A nanobody against an acylphosphatase-like domain

The surface this nanobody covered was made of a largely nonpolar helix, the exposed edge of a neighbouring strand and a stretch near the N-terminus. It belonged to an acylphosphatase-like domain-containing protein from Hyphomicrobiales. All structures and binding outcomes here were computed rather than measured.

Target sequence: MHNHYSTDVEGGAPVRRRYAISGRLEVASYLEFVAERARWLDIRGWVSADGSAVTLVAAGPEALVGALEMACTLGPLEALVETIEAVDEAGPVGNGFEVRGGVSR

Starting nanobody: ELQLVESGGGLVQAGGSLTVSCAASGRTSNINIMGWSRQAPGKERELVAGISDSGFTLYADSVKGRFTISRDNAKNTLYLQMNSLKPEDTAMYYCAALRLDYRSPTSYKATAYWGQGTQVTVSG

Modelled complex:
């Protein structure tokens, strides 16, 4: 067990944020990385891919969602994230964090 | 274009200290997040530390208490002070920056930039 992250804040106000992540990504391993980090941070939502385009919906305290975003951008994978588009949104989110279905590898 | 250049890497004995720096130049406005990742031979790249323009910091548990990230916004320079270095800290250290373009109060586009890295080698 390693690669945990720590912050000095209590998390902040809750947010729900949708991300469109683009770059040179090994998609299957990138989705697993994102899901693992989201679960470690107790973030609700989901991640999916359509080809090389990754969509992430993350809901939780603002500081922890920010920590997930930082990890997803700067992470330890051979991923080269080029751009992220982010928008705050409203609406229901389920419990837990899931990798939603995509196309075969 | 935003450019990032790391410096300060080198060979150091276990237990020693080292500071690495990252200078940003070019289009340096709106850099929201800067951080350090590292990659050791045979291992995946991992986030070491990050800092926002408001001073919020994040550290990997493996370095917390030993490493300190800071940034000088006037000089567009990011620092990583590494104390109590261990052989397992040996890696290529990469600087990264995330530049934001807001589209509205609730949406933005962020672009990631990476440096070429500086080698830190801890012997002993």
């Amino acid at each position: 067990m390693h690669n945990h992250y720590s912050t000095d804040v209590e998390g902040g106000a809750p947010v729900r944020r949708r991300y469109a992540i683009s770059g040179r990504l090994e998609v299957a391993s990138y989705l697993e990385f994102v899901a693992e980090r989201a679960r470690w941070l107790d973030i609700r939502g989901w991640v999916s891919a359509d080809g090389s385009a990754v969509t992430l919906v993350a809901a939780g305290p603002e500081a922890l969602v920010g920590a997930l975003e930082m990890a997803c951008t700067l992470g330890p994978l051979e991923a080269l994230v080029e751009t992220i588009e982010a928008v705050d949104e409203a609406g229901p989110v389920g419990n837990g964090f899931e990798v939603r279905g995509g196309v075969s590898r | 274009e935003l450019q990032l250049v790391e410096s300060g890497g080198g060979l150091v004995q276990a237990g020693g200290s080292l500071t690495v720096s990252c200078a940003a130049s070019g289009r340096t406005s709106n850099i929201n997040i800067m951080g350090w990742s590292r990659q050791a031979p045979g291992k995946e790249r991992e986030l070491v530390a990050g800092i926002s323009d408001s001073g919020f910091t994040l550290y990997a548990d493996s370095v917390k208490g030993r490493f300190t990230i800071s940034r000088d916004n006037a000089k567009n320079t990011l620092y990583l002070q590494m104390n109590s270095l261990k052989p397992e800290d040996t890696a290529m250290y990469y600087c990264a920056a995330l530049r934001l373009d807001y589209r509205s109060p609730t949406s933005y586009k962020a672009t990631a930039y990476w440096g070429q890295g500086t080698q830190v080698t801890v012997s002993g």

Numbering runs sequentially along each chain, without an antibody scheme. At the start, CDR3 made backbone hydrogen bonds to target Glu82, Ile84, Ala86 and Asp88, while CDR1, CDR2 and the framework covered the helix around target Met70 and Leu74. Each step was made on, and compared with, the best design so far, which I call the reference.

Step 1 changed binder Ser107 to Thr, and as I read the prediction, it was a non-event for binding. Both side chains at this CDR3 position rested against target Val87, so the extra methyl group apparently added little. The start remained the reference.

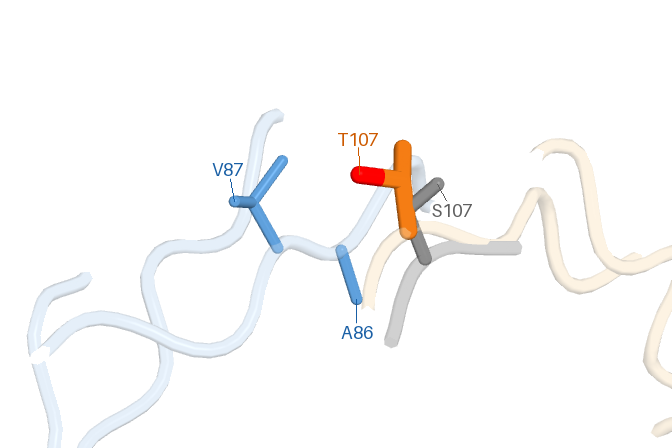
Ser107 to Thr beside target Ala86 and Val87, with the old side chain gray, the new one orange and target residues blue. Here and below, any dashes link polar atoms that lie close in one sampled model; the discussion ignores those that don't recur across predictions.

Step 2 combined Thr57 to Ser in CDR2 with Ser107 to Arg, and the computed outcome was flat. Binder residue 57 only grazed the target's N-terminal stretch in either form, and Arg107 still lay against target Val87. Position 107 seemed tolerant of both size and charge, and neither edit was kept.

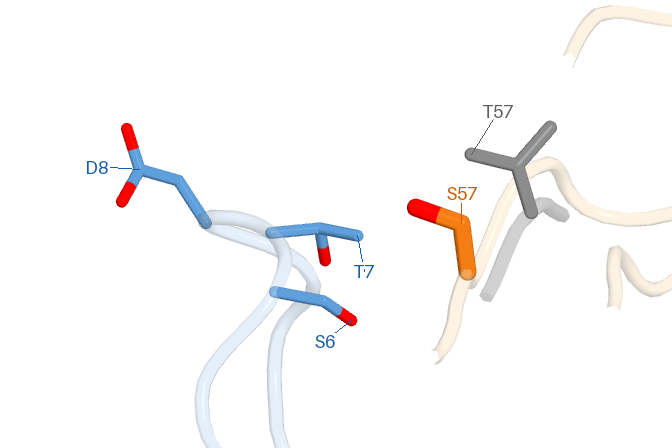
Thr57 to Ser near target Ser6, Thr7 and Asp8.

Step 3, with Gly35 to Tyr in CDR1 and Thr106 to Gln and Ala110 to Val in CDR3, gave a worse predicted binder and was dropped. Gly35 had sat close to target Leu74, while Thr106 and Ala110 had made backbone bonds to target Asp88 and Ile84. The variant could not be placed reliably, so crowding by the larger side chains is only a guess.

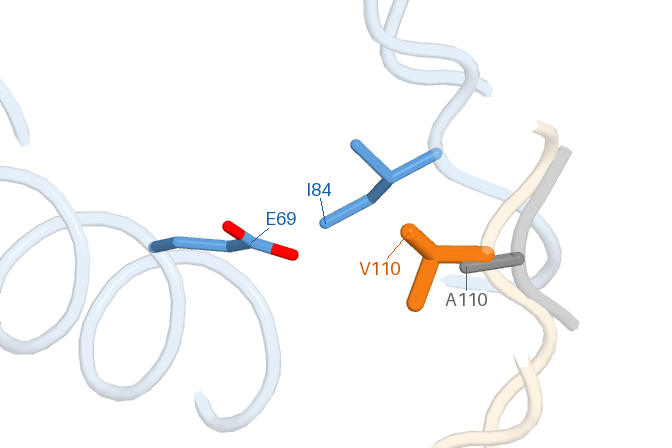
Ala110 to Val with target Glu69 and Ile84.

Step 4 changed Tyr108 to Val, Lys109 to Gln and Thr111 to Lys, all in CDR3, and the variant was predicted to bind worse. Tyr108 had hydrogen-bonded to target Glu69, Lys109 had lain across target Thr83 and Glu85, and Thr111 had been marginal. Valine cannot supply that hydrogen bond, but with three edits and no dependable model of the complex, the cause stayed open. The reference stood.

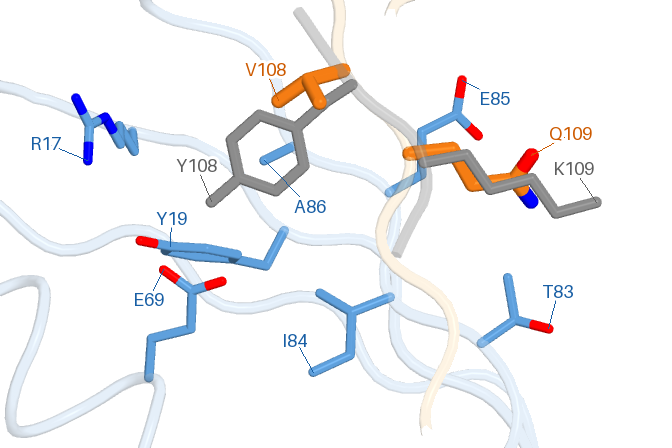
Tyr108 to Val and Lys109 to Gln near target Glu69, Thr83, Glu85 and Ala86.

In step 5, Phe56 to Thr in CDR2 and Thr106 to Trp were predicted to leave binding about unchanged. The phenyl ring had touched target Thr7, Val9 and Ala63, whereas threonine hardly reached the surface. Trp106 kept the backbone bond to target Asp88 and added nothing. The contacts did not explain why losing the ring cost so little, and neither edit was retained.

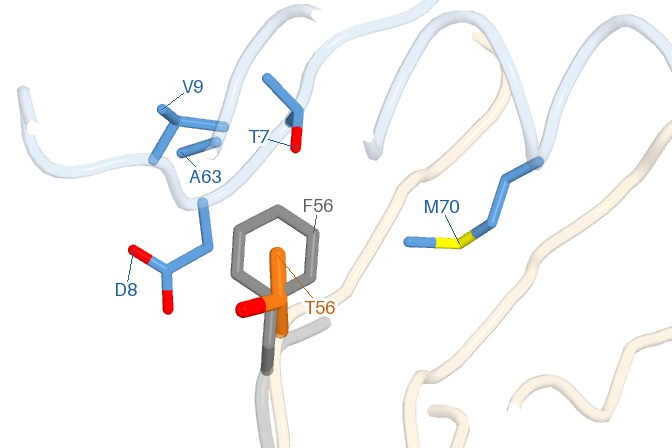
Phe56 to Thr among target Thr7, Val9, Ala63 and Met70.

Bearing Leu58 to Arg and Ser107 to Thr in step 6, the nanobody was expected to bind less strongly. Leu58, in CDR2, had nestled among target Tyr5, Ala67 and Met70, and the discarded variant had no trustworthy placement. Since Thr107 alone had been harmless, I suspect the trouble was a long, charged side chain in that nonpolar patch.

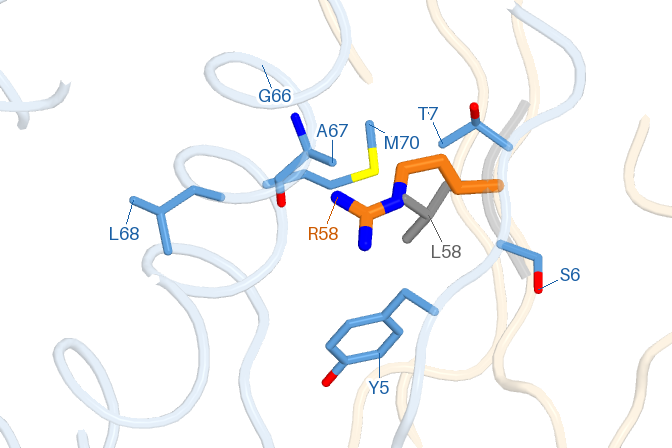
Leu58 to Arg, overlaid on the earlier design's pose, near target Tyr5, Ala67 and Met70.

Step 7 paired Tyr108 to Leu with Ala110 to Leu, which I read as a predicted loss. The backbones of these residues had bonded to target Ala86 and Ile84, but the new arrangement was uncertain. Losing the tyrosine's bond to target Glu69 or crowding position 110 could each account for it, as in steps 4 and 3. Neither edit was kept.

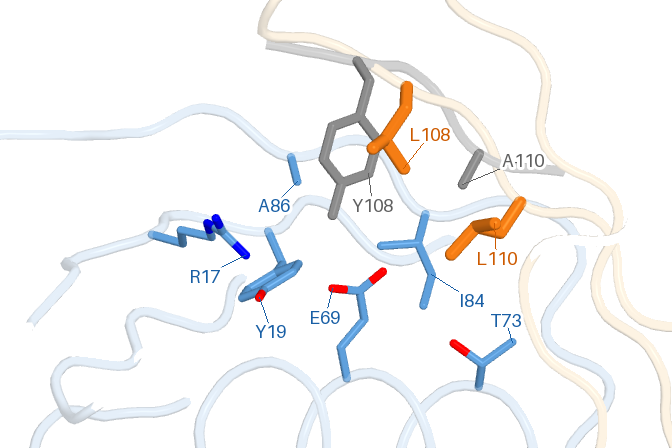
Tyr108 to Leu and Ala110 to Leu near target Glu69, Thr73, Ile84 and Ala86.

Step 8 changed Phe56 to Met alone, and the computed outcome was positive. Methionine kept target Val9 and Ala63, gave up Thr7 and reached Gly66 and Ala67 on the helix. A flexible chain may have fitted those small residues better than a rigid ring or a short threonine. Framework contacts shifted too, but the same shifts had brought no benefit in step 1. This variant became the reference.

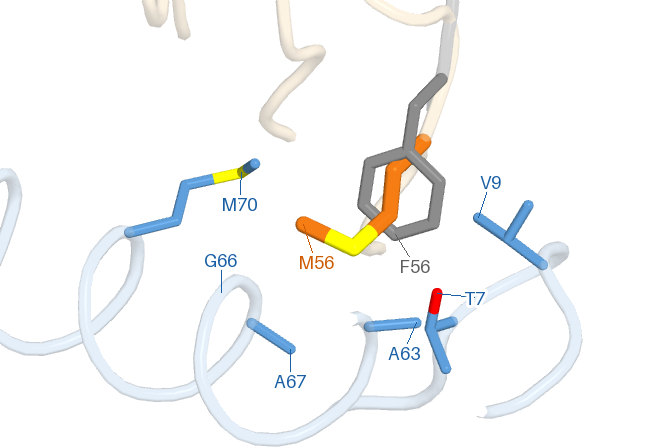
Phe56 to Met against target Val9, Ala63, Gly66 and Ala67.

Step 9, Ser52 to Asn in CDR2, gave about as good a predicted binder as the reference. Either side chain only brushed target Met70, while binder Met56 slipped off target Gly66 and binder Asp61 lost its packing against target His4. The edit was not carried forward.

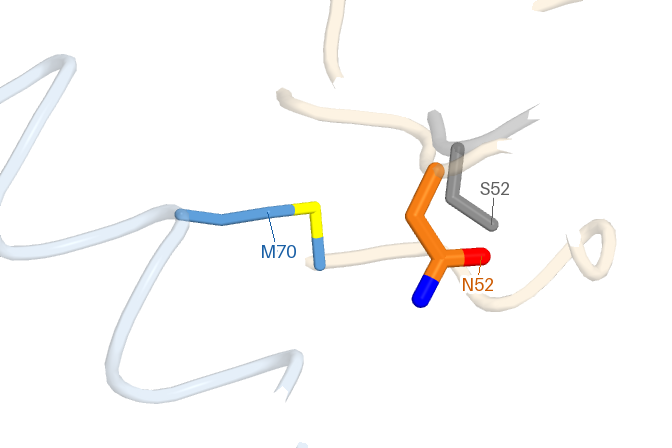
Ser52 to Asn beside target Met70.

Step 10 changed Leu100 to Arg and Ala112 to Leu in CDR3, and the variant was predicted to bind far better. Leu100 had made no lasting contact, whereas arginine formed a salt bridge with target Glu69, despite the nearby positive charge of target Arg17. Leu112 kept the backbone bond to target Glu82 and extended onto target Leu74, and binder Tyr108 gained contact with target Arg17. Both the charge pair and the added nonpolar contact plausibly helped, though their shares were not separated. Both edits entered the reference.

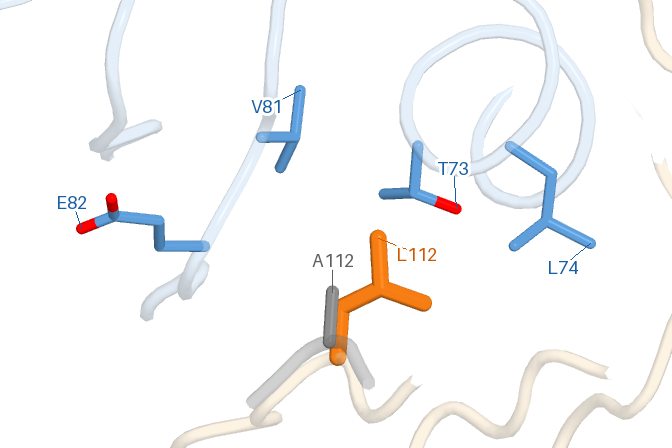
Ala112 to Leu among target Thr73, Leu74, Val81 and Glu82.

In step 11, Arg100 to His, Tyr108 to Trp and Lys109 to Trp were predicted to leave a far poorer binder. Histidine lost the salt bridge to target Glu69, and Trp108 lost the hydrogen bond to the same carboxylate. Both tryptophans still lay along the target strand, which suggests that aromatic bulk could not replace those polar partners. The edits were rejected.

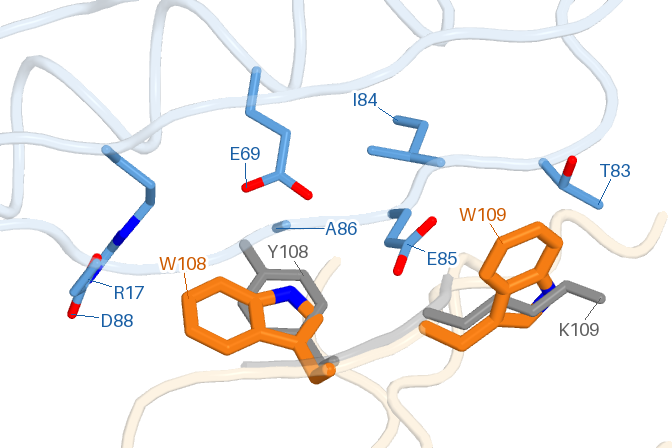
Tyr108 to Trp and Lys109 to Trp near target Arg17, Glu69, Thr83 and Glu85.

With Met56 to Ile and Leu58 to Met in step 12, modelled binding strength was about unchanged. Ile56 retained only target Ala63, while residue 58 moved from target Tyr5, Thr7 and Met70 to Ala67 and Ala71. This patch seemed to accept more than one hydrophobic arrangement, and the reference stayed as it was.

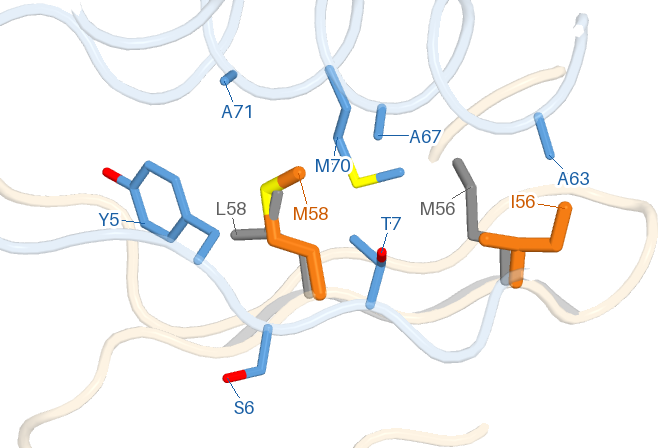
Leu58 to Met and Met56 to Ile near target Tyr5, Ala63, Ala67 and Ala71.

Step 13 brought Thr57 to Ala, Leu58 to Val and, in CDR3, Leu98 to Val, together a predicted loss. Residue 57 lost a backbone bond that the reference made to target Asp8, and Val58 reached only target Ala67. Val98 kept target Thr73 but not Glu69, and binder Leu112 shifted from target Leu74 to Thr73. Shortening three side chains together may have loosened the fit, and none was kept.

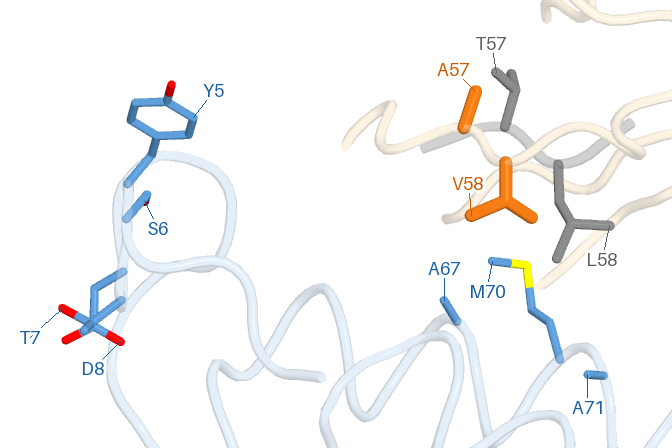
Leu58 to Val and Thr57 to Ala near target Tyr5, Asp8, Ala67 and Met70.

Step 14 combined Ser52 to Val, Tyr59 to Ser and Leu98 to Phe, and the computed outcome was strongly negative. Val52 remained peripheral, while residue 59 in CDR2 lost its backbone bond to target Ser6. Phe98 touched target Thr73 but no longer Glu69, and binder Leu112 left target Leu74. A disturbed CDR2 or excess bulk at position 98 could have been responsible. The reference again stood.

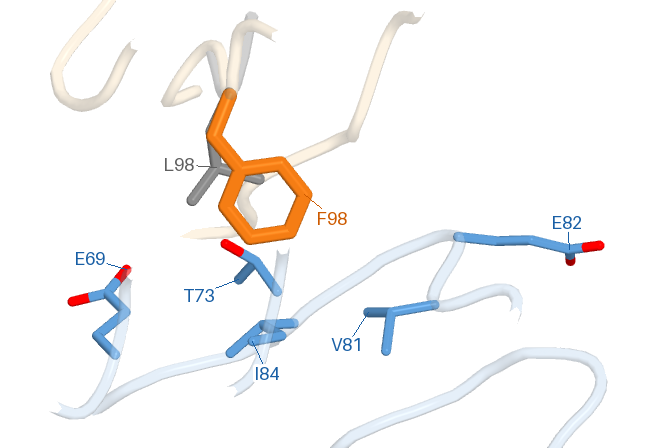
Leu98 to Phe near target Glu69, Thr73, Val81 and Ile84.

Step 15, Ile33 to Val in CDR1 with Tyr108 to Arg, gave a far worse predicted binder and was discarded. Val33 kept target Met70 but lost Glu69. Arg108 gained a salt bridge to target Asp88 but gave up the hydrogen bond to Glu69 and the backbone-to-backbone pairing with Ala86, although it still bonded to that residue. Binder Arg103 also lost its salt bridge to target Glu85. The new charge pair apparently could not make up for these losses.

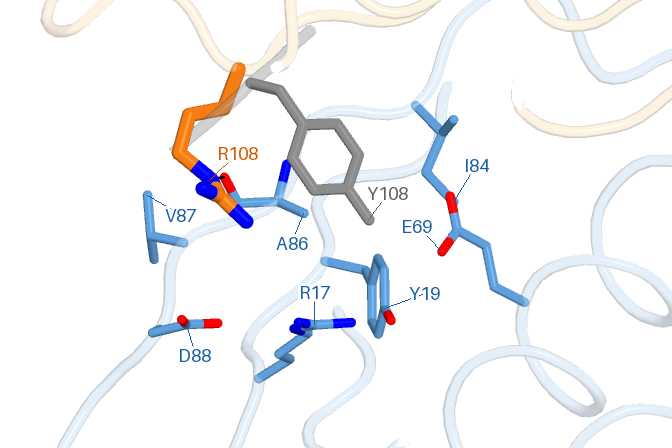
Tyr108 to Arg with target Arg17, Glu69, Ala86 and Asp88.

Bearing Ser52 to Asn, Leu98 to Ala and Thr106 to Ser in step 16, the nanobody was predicted to bind more strongly. Asn52 now settled against target Met70, Ala98 withdrew from target Glu69 and only skimmed Thr73, and Ser106 preserved the contacts with target Asp88. Binder Ile33 gained target Thr73, binder Leu58 gained target Ala71, and binder Leu112 traded target Leu74 for Val81. A small residue at 98 may have let its neighbours settle, but no single edit can take the credit, and Asn52 alone had been neutral earlier. All three were kept.

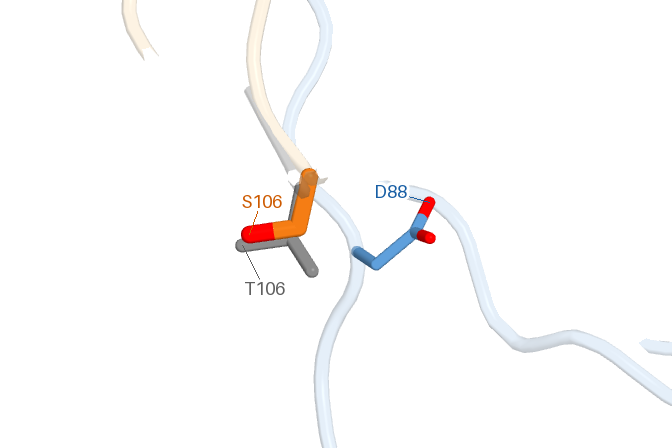
Thr106 to Ser beside target Asp88.

That variant was the best overall, predicted to bind far better than the start. It differed by Asn52, Met56, Ala98, Arg100, Ser106 and Leu112.

Final nanobody: ELQLVESGGGLVQAGGSLTVSCAASGRTSNINIMGWSRQAPGKERELVAGINDSGMTLYADSVKGRFTISRDNAKNTLYLQMNSLKPEDTAMYYCAAARRDYRSPSSYKATLYWGQGTQVTVSG

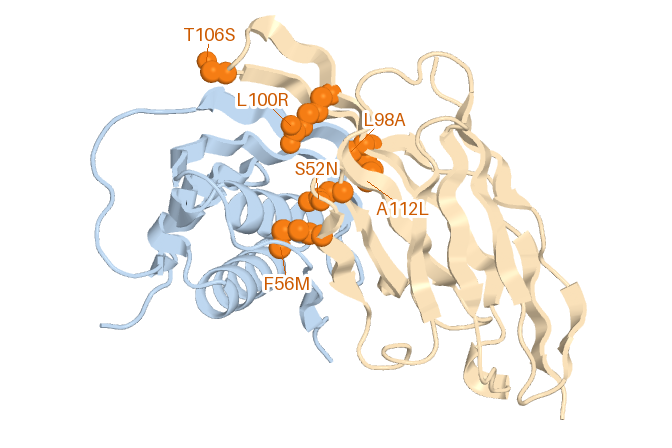
The final complex, with the target pale blue, the binder pale orange and side chains that differ from the start as orange spheres.

The predictions favored a CDR3 whose positions 106, 108, 110 and 112 paired through the backbone with the target's strand edge, with Arg100 and Tyr108 both engaging target Glu69 and a leucine at 112 adding nonpolar contact. Over the helix they favored aliphatic or methionine side chains at binder positions 33, 56 and 58. Met56 was the only improvement shown by an edit on its own. Alanine at 98 suited the best design, while positions 106 and 107 tolerated quite different side chains.

The predictions argued against arginine at binder position 58. Less certainly, because the edits came in groups, they also disfavored replacing Tyr108, Arg100 or Tyr59, enlarging Gly35 or Ala110, and putting phenylalanine at 98.